Editing an antibody Fv against a Roseateles DUF2845 protein

The target was a DUF2845 domain-containing protein from Roseateles, possibly a single domain of it: MPPLFRSPMHARKPCLAALAFSALLLTPSAWAFRCNSFVIDAGMAKPEVLRKCGTPSLQEQRLDRRVIRLRVPAAPNSGLPPGSTVELERERQVLIEEWVYNFGPQQFMQQLVFEDGRLVSVKDLGYGS

The starting Fv, numbered sequentially along each chain: VH: QVQLQESGPGLVKPSQTLSLTCSFSGFSLSTSGMGVGWIRQPSGKGLEWLAHIFWNDLKNYNPSLKSRLTISKDTSKNQVSLKITSVTAADTAVYFCARTEGQQLHFDSWGQGTLVTVSS VL: DIQMTQSTSSLSASVGDRVTITCRASQSILGSLNWYQQKPGKAVKLLIYWADDLQSGVPSRFSGSGSGTDYTLTISSLQQEDFATYFCQQGFNLPPTFGQGTKLEIK

Folding the sequences together gives this model.
């Protein structure tokens, strides 16, 4: 069974604040988002975020089409040796959900993006209302 | 011990503004995470959420009523106020205030309610 | 808006009975479901939050369960003071919405 491909959890210069190479340039708040006393990390499931952060101010969702590559056994008539595999491209829909938290005018709003129910990014959106 | 109590005019004429006050004790809106919401119940009917205000002045309104609602707080007096403009008979209900913690929308302590009747 | 449906508007039972009250959401609410008790002339009381967490001071005969769209409140051994109307409420999105209520009458 070839692996399912999802957005890499580590790729992200355009989607997240730049990661610093050194401890002196580390920006924990760009990576770490807090709700009350809870740190909200990548990979967290929606129900856990909801329980820790409460009801978001806005919720939106969309389907994103992605191409995944699968290795499957070659057809018997393929002309390839027995036990051979081929790479098949397959379109898969990924559910993208965006939650926005508004913490009032003295804190930045936070945009949380989930893929298939798991948190993949957190982005500052400027001061709330 | 957390306690909330609603006060209001009892009787309001159509087209006027209904003003309600929630006075509470046992917690403060200076405390991070605390909030107060308003819920109403017309006679023999279900509960309808109206508005909510948080310690940091974040406000949420029921979209069906948003143009008529104003919620505000006075933290030093432990009070939250709700105004409803242009009232009609449909606004006749018992009005409750209730506490929340954080962004959680479970109302863990309620007042006894105050009846407001809109009548000519 | 998420509609909350309590299909039974009235339910009769005897002291000592096991009673189950149901609630259905029009979409998944991820367990963000609360149960309230309302008695005539009294403040509304939170019983259960997050589908199955018992509020402090609520007797252990009350319990909640469910996930997705389907949720239940159970009273394991009905007591005379449990005569009341019970409401479910979702806290998943704004506006928070309530079921129409189930009135529990004791025979």
């Amino acid at each position: 069974m070839p692996p399912l491909f999802r957005s890499p959890m580590h790729a992200r210069k355009p989607c997240l604040a730049a990661l610093a190479f050194s401890a002196l340039l580390l920006t924990p708040s760009a990576w770490a988002f807090r709700c009350n006393s809870f740190v909200i990390d990548a990979g967290m499931a929606k129900p856990e975020v909801l329980r820790k952060c409460g009801t978001p101010s806005l919720q939106e969702q969309r389907l994103d089409r992605r191409v995944i590559r699968l290795r499957v056994p070659a057809a018997p008539n393929s002309g390839l040796p027995p036990g051979s595999t081929v790479e098949l491209e397959r379109e898969r829909q990924v559910l993208i959900e965006e939650w926005v938290y508004n913490f009032g005018p003295q804190q930045f709003m936070q945009q949380l993006v989930f893929e298939d129910g798991r948190l993949v990014s957190v982005k500052d959106l400027g001061y709330g209302s | 011990q957390v306690q909330l109590q609603e006060s209001g005019p009892g009787l309001v004429k159509p087209s006027q503004t209904l003003s309600l006050t929630c006075s509470f004790s046992g917690f403060s809106l200076s405390t991070s995470g605390m909030g107060v919401g308003w819920i109403r119940q017309p006679s023999g009917k279900g509960l309808e959420w109206l508005a909510h205000i948080f310690w940091n002045d974040l406000k949420n309104y029921n979209p069906s009523l948003k143009s008529r609602l104003t919620i505000s707080k006075d933290t030093s007096k432990n009070q939250v106020s709700l105004k409803i403009t242009s009232v009609t008979a449909a606004d006749t209900a018992v009005y409750f205030c209730a506490r929340t913690e954080g962004q959680q929308l479970h109302f863990d302590s309620w007042g006894q309610g105050t009846l407001v009747t809109v009548s000519s | 808006d998420i509609q909350m449906t309590q299909s039974t508007s009235s339910l009769s039972a005897s002291v000592g009975d096991r009673v189950t009250i149901t609630c259905r959401a029009s979409q998944s609410i991820l367990g963000s479901l609360n149960w309230y008790q309302q008695k005539p002339g009294k403040a509304v009381k939170l019983l259960i939050y997050w589908a199955d967490d018992l509020q402090s001071g609520v007797p252990s005969r009350f319990s909640g369960s469910g996930s997705g769209t389907d949720y239940t409140l159970t009273i394991s051994s009905l007591q005379q003071e449990d005569f009341a109307t019970y409401f479910c409420q979702q806290g998943f999105n704004l506006p928070p919405t309530f079921g129409q209520g189930t009135k529990l009458e004791i025979k």

All structures and outcomes here were computed, and none was measured in an assay.

The first variant had two light-chain edits, I to V at position 29 and S to V at position 32. The short version: likely much worse binding. Both original residues had only grazed target L50, and the variant could not be placed reliably on the target, so the contacts did not explain the drop. The starting Fv remained the working design.

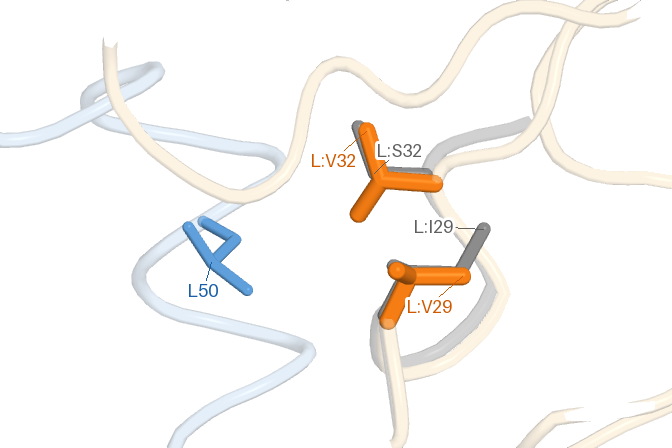
Light-chain I to V at 29 and S to V at 32 near target L50, with old side chains gray, new ones orange and target residues blue. In every panel, a dashed line is a polar contact in that particular model; the text follows the consensus of the predictions, so the two can differ.

With light-chain F to L at position 92 and L to V at position 94, the Fv was expected to bind less tightly. Leucine at 92 kept the backbone hydrogen bond to target Q59 and still rested against target L50, but lost the ring's packing on Q59. Valine at 94 gave up a faint contact with target T55, P56 and S57. The smaller side chains probably covered this surface less well, and neither was kept.

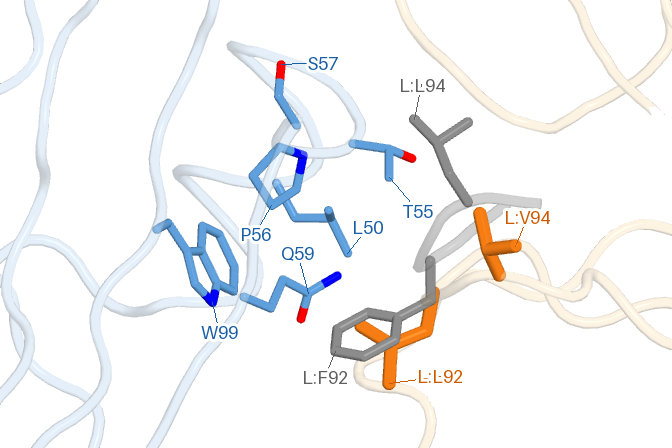
Light-chain F to L at 92 and L to V at 94, with target L50, T55, P56, S57 and Q59.

Heavy-chain Q to N at position 103, together with light-chain G to T at position 91, was predicted to be favorable for binding. The CDR-H3 glutamine had lain against target G54 and hydrogen-bonded to the backbone of T55 and N102, whereas the shorter asparagine bonded to target N36. Threonine preserved glycine's backbone bond to target T55, and light-chain L94 now packed there too. Either edit could have supplied the gain, and both entered the working design.

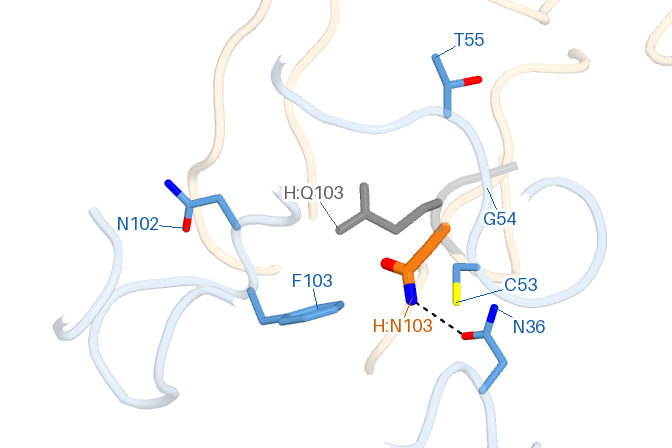
Heavy-chain Q to N at 103, with target N36, G54, T55 and N102.

After heavy-chain N to S at position 56 and light-chain L to P at position 30, modelled engagement of the target waned sharply. The asparagine, in CDR-H2, had hydrogen-bonded to the backbone of target F103, while the CDR-L1 leucine covered target K46, P47 and L50. No dependable pose emerged. Serine may have been too short, or proline may have distorted its loop, and both were dropped.

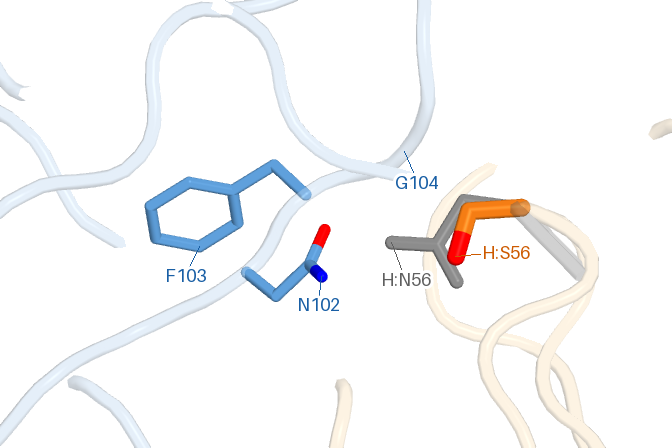
Heavy-chain N to S at 56, overlaid on the earlier pose beside target N102, F103 and G104.

For light-chain L to Y at position 94, the short version was likely no change in binding. The ring spread this CDR-L3 contact from target T55 to P56 and S57 as well, and heavy-chain N103 gained a backbone bond with T55. The broader contact brought no evident advantage, so leucine stayed.

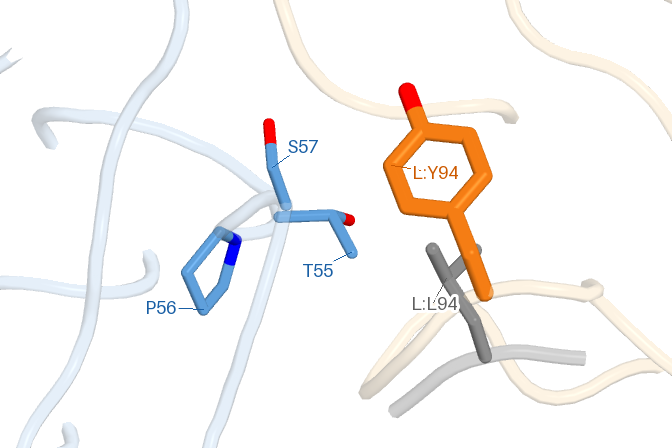
Light-chain L to Y at 94, with target T55, P56 and S57.

With light-chain N to R at position 93, tighter binding was expected. Asparagine had only skimmed target T55 and Q59. Arginine lay against Q59, and neighboring light-chain F92 picked up target W99. No salt bridge appeared, so arginine's reach plausibly mattered more than its charge. The edit joined the working design.

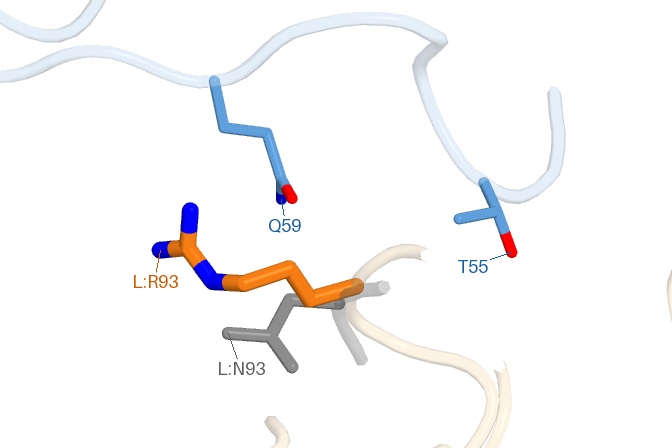
Light-chain N to R at 93, with target T55 and Q59.

The heavy-chain pair of S to L at position 32 and L to F at position 58 was computed to be highly unfavorable for binding. The serine had no consistent target contact, while the leucine had rested on target N102 and G104. Extra bulk at either site might have interfered, but without a trustworthy pose that remained a guess. Neither edit was retained.

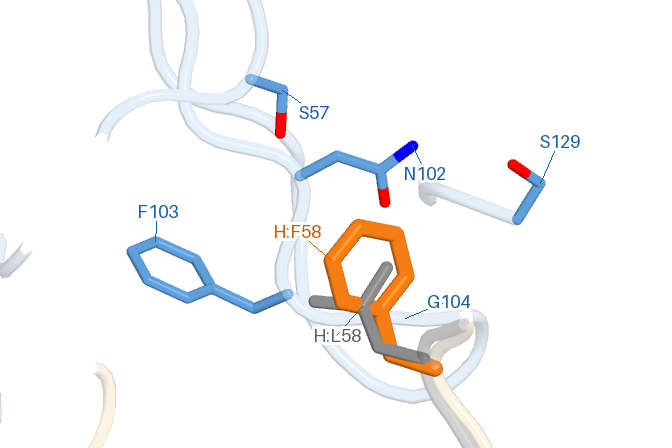
Heavy-chain L to F at 58, with target S57, N102, F103 and G104.

Another heavy-chain variant combined N to L at position 56 with L to D at position 58, and its predicted engagement fell steeply. No convincing complex was found. Leucine could not reproduce asparagine's side-chain bond to the target F103 backbone, and aspartate put a charge where a nonpolar group had met target N102 and G104. Either could have been costly, and the working design stood.

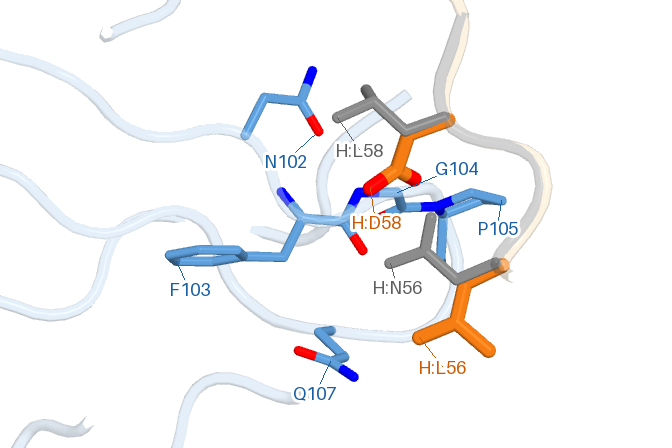
Heavy-chain N to L at 56 and L to D at 58, overlaid on the earlier pose near target N102 through P105.

Heavy-chain N to Y at position 56 plus light-chain L to V at position 94 meant, in short, likely worse binding. Tyrosine packed along target N102, F103 and G104, bonding to the backbone of N102 instead of F103, while heavy-chain L58 lost its packing on N102. Valine merely brushed target T55, where leucine had covered T55 and S57. These losses apparently outweighed the gains, including a hydrogen bond from light-chain R93 to target Q59, and the pair was discarded.

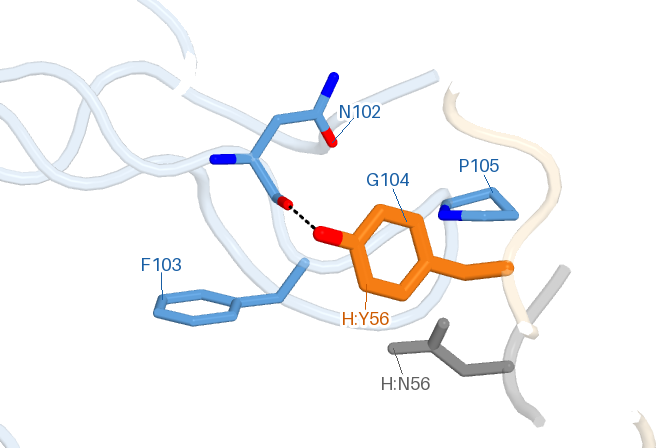
Heavy-chain N to Y at 56, with target N102, F103, G104 and P105.

With heavy-chain L to N at position 58 and light-chain F to L at position 92, the Fv was expected to bind about as tightly as the working design. Asparagine lost target G104 but stayed against N102 and hydrogen-bonded to its backbone. Leucine retained target L50 and the backbone bond to Q59, while giving up packing on Q59 and W99. The effects may have been small or offsetting, and neither edit was adopted.

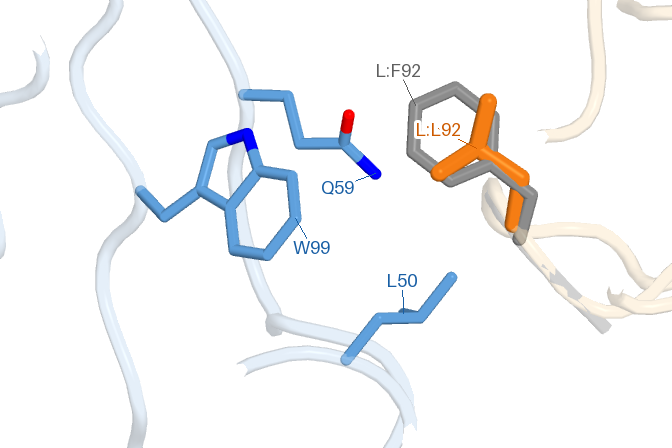
Light-chain F to L at 92, with target L50, Q59 and W99.

Heavy-chain G to S at position 102 and light-chain D to E at position 53 were together favorable for predicted binding. Glycine had hardly met target N36, but serine formed a backbone hydrogen bond to it, perhaps by making CDR-H3 less flexible. The longer glutamate maintained the CDR-L2 salt bridge to target R51, while light-chain L94 lost its packing on target T55. Both edits were carried forward, their separate contributions unknown.

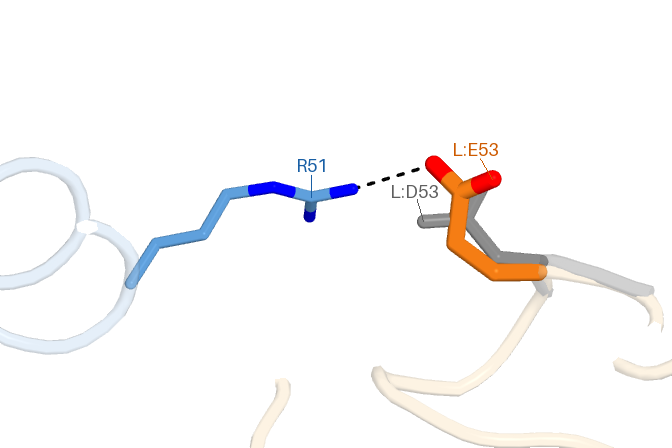
Light-chain D to E at 53, with target R51.

When heavy-chain L to N at position 58 was tried alone, computed engagement persisted essentially unchanged. Asparagine again packed against target N102 and bonded to its backbone, and light-chain L94 regained target T55. The new bond may only have repaid the cost of taking an amide out of water. The working design kept leucine.

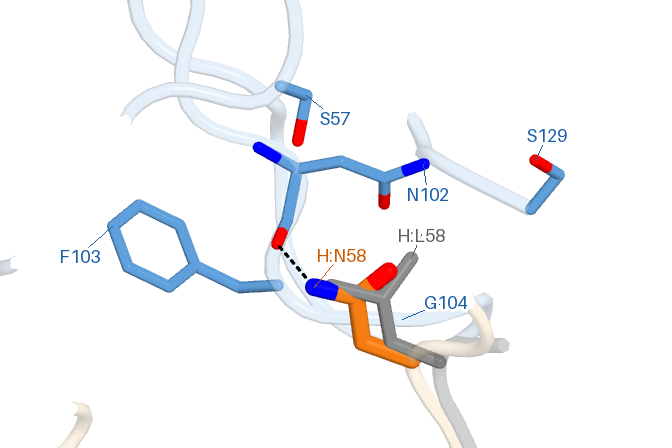
Heavy-chain L to N at 58, with target S57, N102, F103 and G104.

The short version for heavy-chain N to Q at position 56 with light-chain E to Y at position 53: likely far worse binding. Glutamine lost the bond to the target F103 backbone and only grazed S57 and N102. Uncharged tyrosine replaced the salt bridge with glancing contact to target F38 and R51. Light-chain L30 and W50 also came off target L50, and L30 off target W99, suggesting that losing the polar anchors loosened the hydrophobic patch. Both edits were left behind.

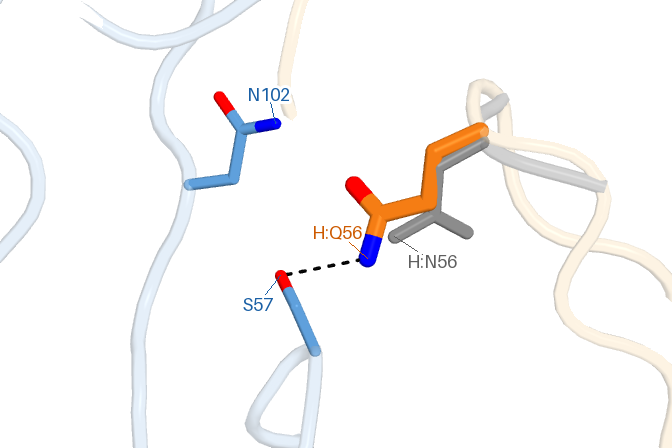
Heavy-chain N to Q at 56 near target S57 and N102, with the old binder overlaid on the new pose.

With heavy-chain S to N at position 102 and light-chain E back to D at position 53, binding was expected to be about as tight. The bond to target N36 survived, consistent with its use of the binder's backbone, and the shorter acid still paired with target R51. The working design did not change.

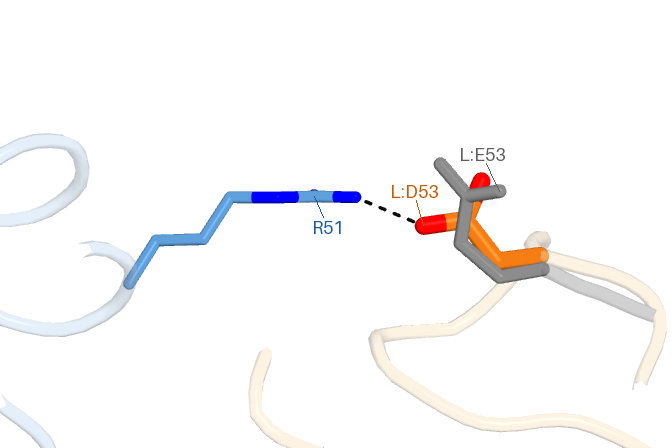
Light-chain E to D at 53, with target R51.

Light-chain L to N at position 30 with F to L at position 92 was predicted to be strongly unfavorable for binding. Between them, the old residues had covered target K46, P47, L50, Q59 and W99, whereas their replacements packed only against P47. The Fv shifted, bringing heavy-chain F54 onto target T55 and heavy-chain W55 onto target F103 and G104, while heavy-chain N56, L58 and N103 lost their partners. Leucine at 92 had been tolerated in one earlier pairing, so the likelier cause was the polar residue at 30 or the two edits combined. Neither was kept.

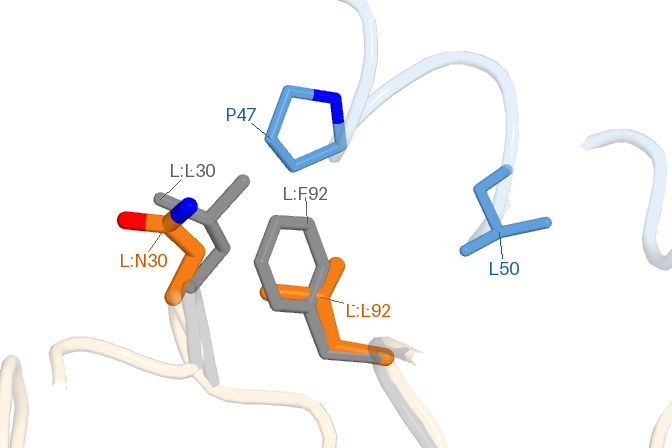
Light-chain L to N at 30 and F to L at 92 near target P47 and L50, with the old binder overlaid on the new pose.

The best design overall carried heavy-chain S102 and N103 and light-chain E53, T91 and R93: VH: QVQLQESGPGLVKPSQTLSLTCSFSGFSLSTSGMGVGWIRQPSGKGLEWLAHIFWNDLKNYNPSLKSRLTISKDTSKNQVSLKITSVTAADTAVYFCARTESNQLHFDSWGQGTLVTVSS VL: DIQMTQSTSSLSASVGDRVTITCRASQSILGSLNWYQQKPGKAVKLLIYWADELQSGVPSRFSGSGSGTDYTLTISSLQQEDFATYFCQQTFRLPPTFGQGTKLEIK

It was predicted to bind far better than the starting Fv, with moderate confidence in the modelled interface.

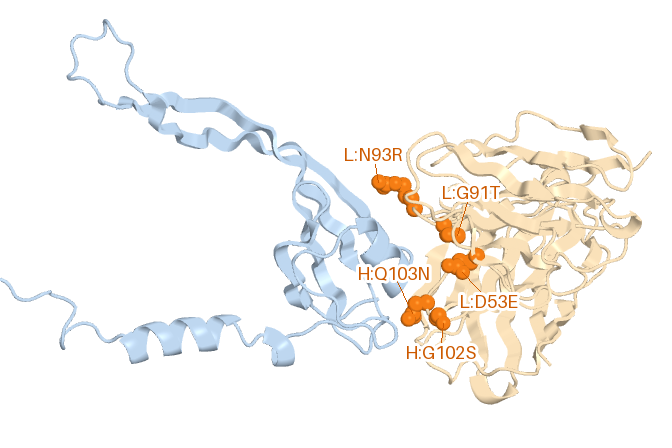
The final complex, with the target pale blue, the binder pale orange and side chains that differ from the start as orange spheres.

The predictions favored hydrophobic cover of the patch around target L50 and W99, supplied by light-chain L30, W50 and F92. Beside it, they favored an acid of either length at light-chain 53 for target R51, and a long arginine at light-chain 93 against target Q59, the only improvement traced to a single edit. On the heavy chain, they favored asparagine at 56 for the target F103 backbone, a small polar residue at 102 with asparagine at 103 for target N36, and leucine or asparagine at 58. Light-chain T91 and the unedited heavy-chain L105 held target T55, and the unedited heavy-chain Q104 bonded to the target R51 backbone.

The edits to avoid, all judged in pairs, were replacing heavy-chain N56 or light-chain L30, removing the acid at light-chain 53, putting valine at light-chain 29, 32 or 94, and introducing leucine at heavy-chain 32 or phenylalanine or aspartate at heavy-chain 58.